# Antibody variants against a Betaproteobacteria nucleotidyltransferase domain-containing protein

Target sequence: MDFTSTVLLLQHKLPKLMAIYAFGSLVQDQGLGARPDSDLDLAVLVEGYANPLELFKLSGAVADLVERPVDLLDLRAASTVMQHQILMHGQRLWAGDVRAGLFEAAMLTEKLHLDEARQALMKDVLARGSVYG

Starting Fv, with heavy (HC) and light (LC) chains each numbered sequentially: VH: EVQLQESGPSLVKPSQTLSLTCSVTGDSITNQQWSWIRKFPGNKLEYMGYINISGSTQYHPSLKSRISITRDTSKNQHYLQLSSVTTEDTATYYCANNPLEYWGEGTLVTVSA VL: DIVLTQSPATLSVTPGDSVSLSCRASQSVSKVLHWYQQKSHESPRLLIKYAKKSVSGIPSRFSGSGSGTDFTLSINSVETEDFGMYFCQQGLENPDTFGGGTKLEIK

All structures and outcomes came from comparing computed models, and none was measured.

## HC N52W, LC L92M, LC D96R

HC Asn52 became tryptophan, LC Leu92 methionine and LC Asp96 arginine. The template, initially the starting design, had no reliable pose from which to read contacts. The variant's modelled interface was likely worse than the template's. Its placement was also uncertain, leaving the decline unexplained.

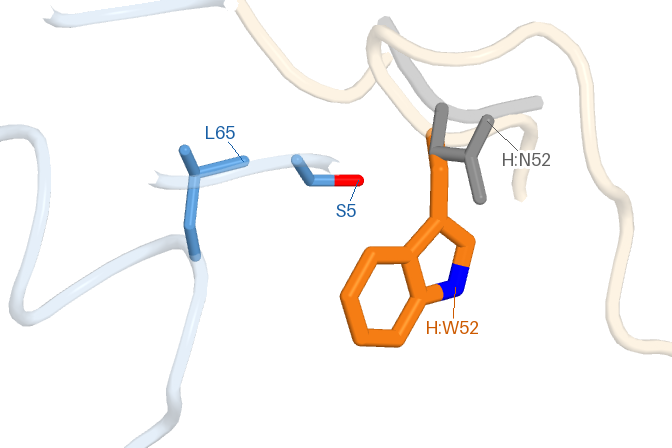
HC N52W is shown near target Ser5 and Leu65, with the old binder overlaid on the new pose (old side chain gray, new orange, target blue). The close-ups each come from a single predicted structure, whose polar contacts are dashed; the discussion ignores those that don't recur across predictions.

## HC Y50N, HC S54R, LC S30K

HC Tyr50 became asparagine, HC Ser54 arginine and LC Ser30 lysine, all without known partners. Predicted affinity was flagged as down. The added positive charges brought no dependable pose.

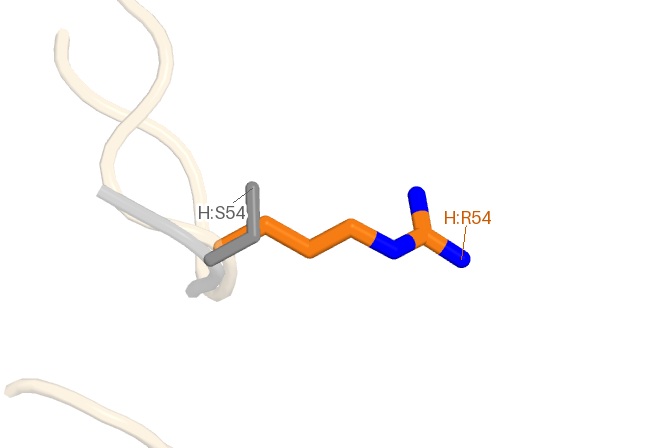
HC S54R is shown with the old binder overlaid and no target residue close enough to draw.

## HC Y50N, HC S54N, LC D96L

Asparagine replaced HC Tyr50 and HC Ser54, and leucine replaced LC Asp96, on the same unplaced template. With these in the sequence, expected affinity was lower. Again, there were no trustworthy contacts to interpret.

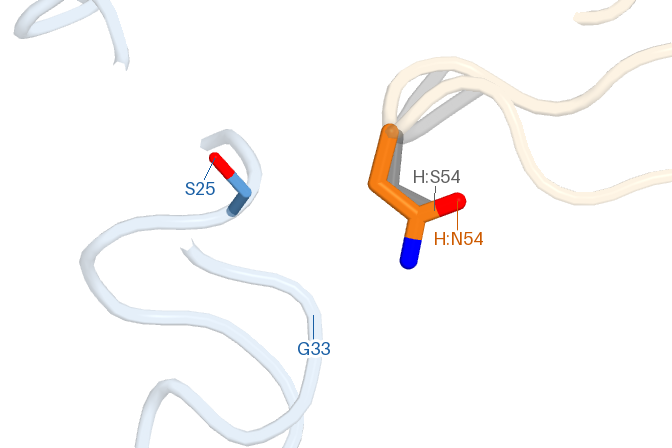
HC S54N is shown near target Ser25 and Gly33, with the old binder overlaid.

## HC I53V, HC S54T, LC D96Y

HC Ile53 became valine, HC Ser54 threonine and LC Asp96 tyrosine, their earlier contacts being unknown. This sequence was predicted to bind more loosely. Its position remained unresolved, and the starting design stayed the template.

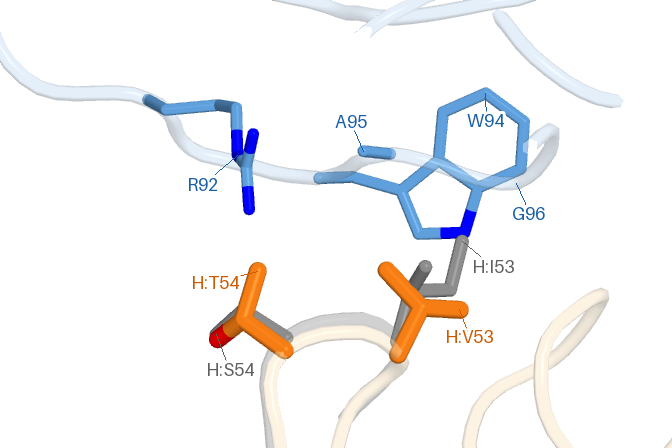
HC I53V and S54T are shown near target Arg92, Trp94, Ala95 and Gly96, with the old binder overlaid.

## HC Q32E, LC K31L, LC N94L

Glutamate replaced HC Gln32 in CDR-H1, and leucine replaced LC Lys31 in CDR-L1 and LC Asn94 in CDR-L3. None had assignable contacts. The modelled interface was likely far better, and this variant became the template.

A credible pose emerged. HC Glu32 formed a salt bridge with target Lys57, LC Leu31 lay against target Leu65 and Glu67, and LC Leu94 rested on target His12. Charge pairing and nonpolar packing plausibly anchored both chains, although no replacement was tested alone.

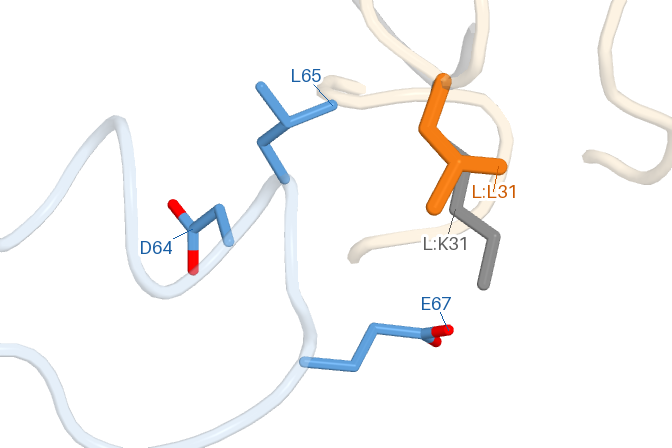
LC K31L is shown beside target Asp64, Leu65 and Glu67, with the old binder overlaid.

## HC I53V, HC Q58S, LC L31M

Valine replaced HC Ile53 in CDR-H2, which had contacted target Asn51, Leu53 and Glu54, its backbone hydrogen-bonding to the last. Serine replaced HC Gln58, which had grazed target His12 and Pro15, and methionine replaced LC Leu31 beside target Leu65 and Glu67. Predicted affinity was flagged as sharply down.

The valine kept only target Leu53, the serine had no lasting contact, and the methionine just brushed target Leu65. HC Tyr50 also lost its hydrogen bond to the target Lys13 backbone. Thinner packing on both chains probably contributed.

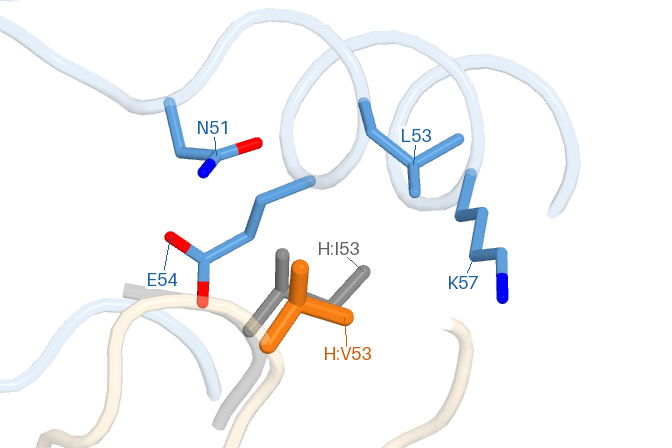
HC I53V is shown with target Asn51, Leu53, Glu54 and Lys57.

## HC N98R, LC Y50G, LC L94K

HC Asn98 in CDR-H3, hydrogen-bonded to target Lys13, became arginine. LC Tyr50 in CDR-L2, covering target Ala61 and Asp64, became glycine, and LC Leu94, on target His12, became lysine. With these in place, expected affinity was much lower.

The binder could no longer be placed reliably. Glycine removed an aromatic packing surface, and arginine may have been repelled by target Lys13, but the effects could not be separated.

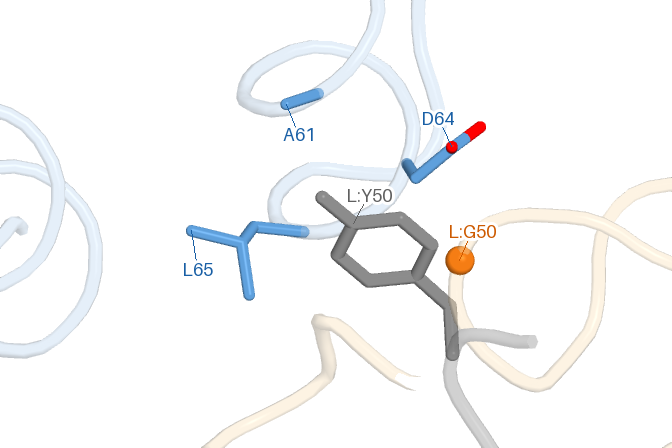
LC Y50G is shown with target Ala61, Asp64 and Leu65.

## HC Y50K, LC L31K, LC E93P

Lysine replaced HC Tyr50, which had hydrogen-bonded to the target backbone at His12 and Lys13 and leaned on Pro15. LC Leu31, against target Leu65 and Glu67, reverted to lysine, and LC Glu93, against target Leu8, became proline. This sequence was predicted to bind far more loosely.

HC Lys50 merely grazed target Lys13, LC Lys31 kept target Leu65, and LC Pro93 had no stable partner. HC Asn52 lost target Glu54, and HC Ser56 lost target Pro15, suggesting that the tyrosine had helped seat CDR-H2.

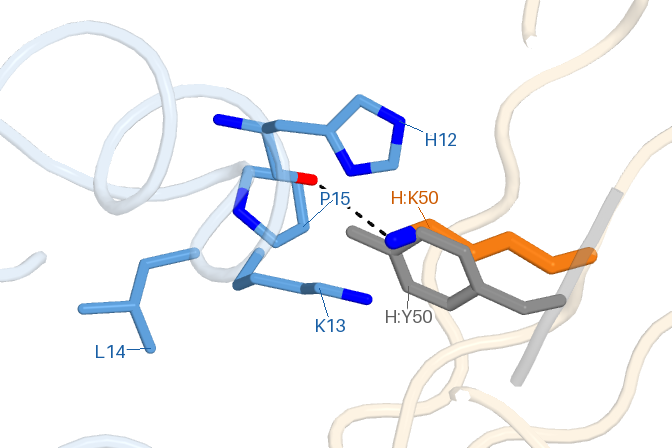
HC Y50K is shown with target His12, Lys13, Leu14 and Pro15.

## HC S56D, HC Q58R, LC E93V

HC Ser56, on target Pro15, became aspartate, and HC Gln58, skimming target His12 and Pro15, became arginine. LC Glu93, on target Leu8, became valine. The modelled interface was likely better than the template's, and all three replacements were carried forward.

HC Asp56 retained target Pro15 and added packing and a salt bridge with target Lys16. HC Arg58 lay on target Pro15 and hydrogen-bonded to the target backbone at Gln11 and His12, as suits a long hydrogen-bond donor. These gains probably outweighed the faint contact of LC Val93 with target Leu8 and His12, and the separation of HC Ile53 from target Asn51.

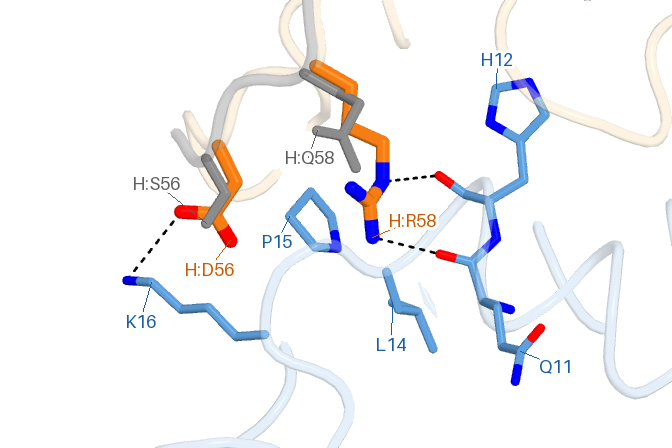
HC Q58R and S56D are shown with target Gln11, His12, Pro15 and Lys16.

## HC D56F, HC T57D, LC L92E

Phenylalanine replaced HC Asp56, the partner of target Lys16, and aspartate replaced HC Thr57, which had brushed target Pro15. Glutamate replaced LC Leu92, which had sat against target Ser5, Leu8 and Leu9. Predicted affinity was flagged as steeply down.

HC Phe56 preserved packing but could not form the salt bridge. LC Glu92 gained a hydrogen bond to target Ser5 but lost target Leu9. Removing a charge pair while placing a carboxylate against a leucine-rich helix face was the likely cost.

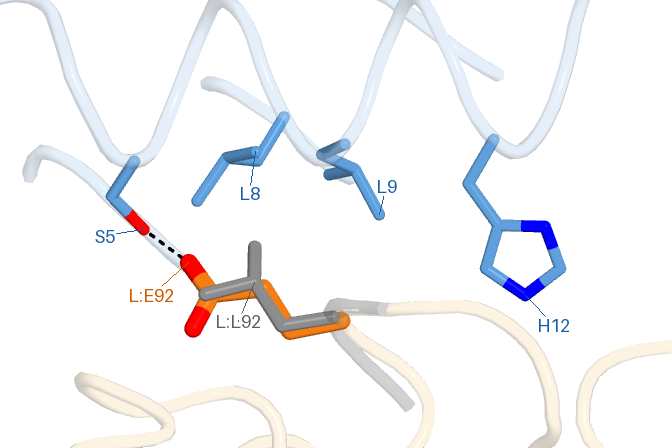
LC L92E is shown with target Ser5, Leu8, Leu9 and His12.

## HC S28L, LC V32A, LC L94F

HC Ser28, without a steady partner, became leucine. LC Val32, on target Leu65, became alanine, and LC Leu94, on target His12, became phenylalanine. With these in the sequence, expected affinity was about unchanged, and the template was kept.

HC Leu28 stayed unengaged, while LC Phe94 still covered target His12. LC Ala32 scarcely reached target Leu65, but LC Leu92 now contacted that residue, perhaps compensating.

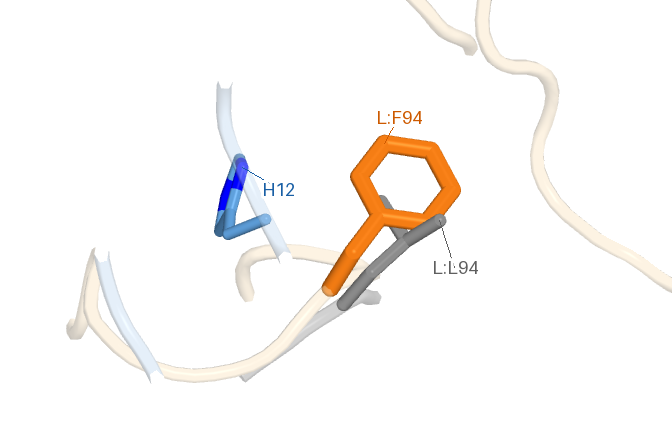
LC L94F is shown with target His12.

## HC R58F, LC L31R, LC L94H

HC Arg58, bonded to the target backbone at Gln11 and His12, became phenylalanine. LC Leu31, on target Leu65 and Glu67, became arginine, and LC Leu94, on target His12, became histidine. This sequence was predicted to bind more loosely.

LC Arg31 gained a salt bridge to target Glu67 and a hydrogen bond to the target Leu65 backbone. LC His94 and the LC Gly91 backbone hydrogen-bonded to target His12. However, HC Phe58 made no lasting contact, and HC Tyr50 lost its packing against target His12. The HC losses apparently outweighed the new polar contacts.

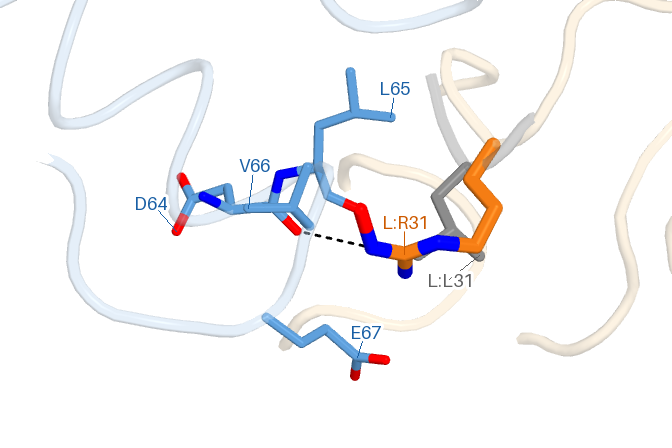
LC L31R is shown with target Asp64, Leu65, Val66 and Glu67.

## HC S54Y, HC D56K, LC Y50S

HC Ser54, hydrogen-bonded to target Glu54, became tyrosine, and HC Asp56, paired with target Lys16, became lysine. LC Tyr50, over target Ala61 and Asp64, became serine. The modelled interface was likely far worse than the template's.

No reliable pose remained. Repulsion from target Lys16, crowding near target Glu54 and loss of the LC aromatic ring were all plausible causes.

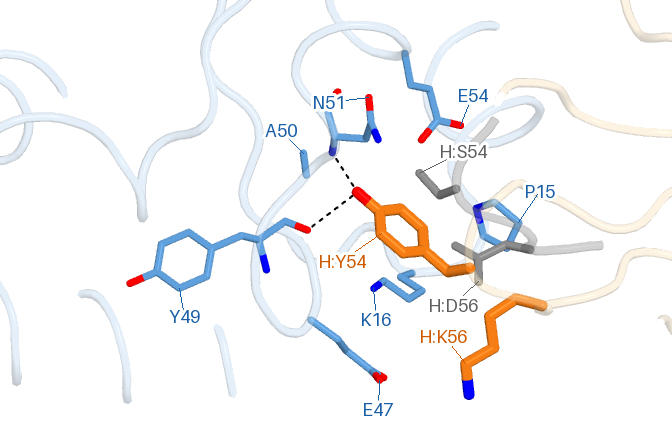
HC S54Y and D56K are shown with target residues including Pro15, Lys16, Asn51 and Glu54.

## HC E32Q, HC D56S, HC R58Q

HC Glu32, Asp56 and Arg58 reverted to glutamine, serine and glutamine. On the target, they had engaged Lys57, Lys16 and the Gln11–His12 backbone, respectively. Predicted affinity was flagged as down.

Both salt bridges and the arginine's hydrogen bonds disappeared, although HC Ile53 regained target Asn51. This supported the value of the three charged residues as a group.

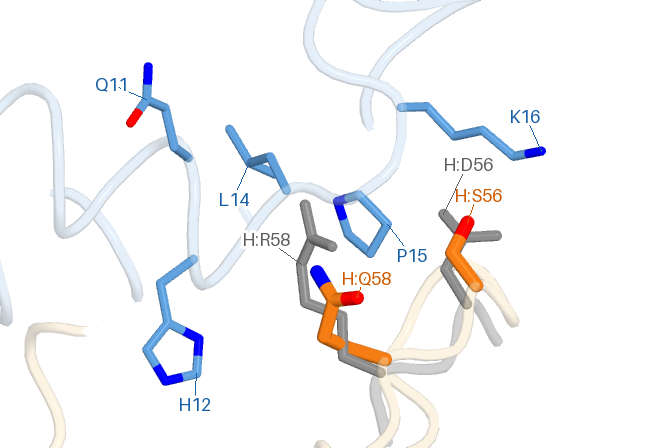
HC R58Q and D56S are shown with target Gln11, His12, Pro15 and Lys16.

## HC I53M, HC L100M, LC L31K

Methionine replaced both HC Ile53, on target Leu53 and Glu54, and the unengaged HC Leu100. Lysine replaced LC Leu31, on target Leu65 and Glu67. This sequence was predicted to bind about as tightly as the template, which was retained.

HC Met53 kept the isoleucine's contacts and reached target Lys57. LC Lys31 traded target Leu65 for a salt bridge with target Glu67. LC Ser30 gained a hydrogen bond to target Ser5, while HC Asn98 lost its bond to target Lys13. Gains and losses seemingly cancelled.

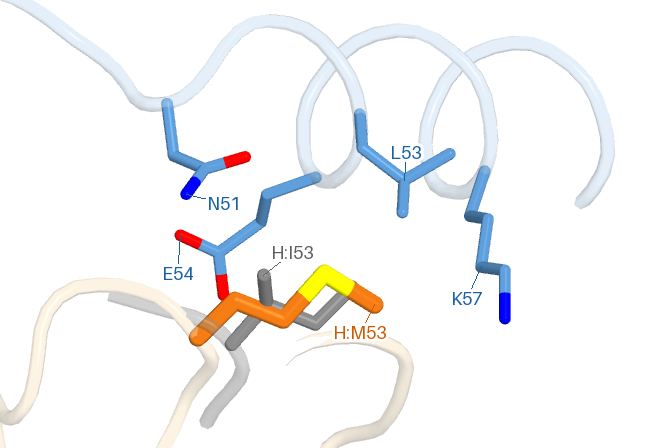
HC I53M is shown with target Asn51, Leu53, Glu54 and Lys57.

## Final design and target preferences

The best design carried HC Q32E, S56D and Q58R with LC K31L, E93V and N94L. It had a confidently modelled interface and was predicted to bind far better than the start.

Final sequences: VH: EVQLQESGPSLVKPSQTLSLTCSVTGDSITNEQWSWIRKFPGNKLEYMGYINISGDTRYHPSLKSRISITRDTSKNQHYLQLSSVTTEDTATYYCANNPLEYWGEGTLVTVSA VL: DIVLTQSPATLSVTPGDSVSLSCRASQSVSLVLHWYQQKSHESPRLLIKYAKKSVSGIPSRFSGSGSGTDFTLSINSVETEDFGMYFCQQGLVLPDTFGGGTKLEIK

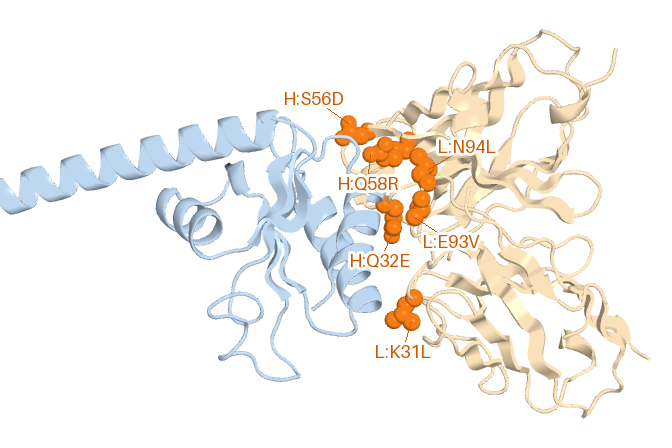
The final complex is shown with the target pale blue, the binder pale orange and side chains differing from the start as orange spheres.

The predictions favored acidic residues at HC 32 and 56, facing target Lys57 and Lys16, and HC Tyr50 and Arg58 hydrogen-bonding to the target backbone around His12. Small polar HC Asn52 and Ser54 engaged target Glu54, beside a long hydrophobic residue at HC 53, while HC Asn98 met target Lys13.

They also favored nonpolar or aromatic LC packing: LC Leu92 on target Leu8 and Leu9, leucine or phenylalanine at LC 94 on target His12, and LC Tyr50 on target Ala61 and Asp64. LC 31 suited leucine but tolerated lysine in one combination. LC Lys52 and Lys53, never varied, paired with target Glu67 and Asp64.

Because replacements came in groups, individual warnings remained inferences. The predictions disfavored variants that removed either chain's Tyr50, shortened HC Ile53, gave up HC Asp56 or Arg58, or put an acid at LC 92.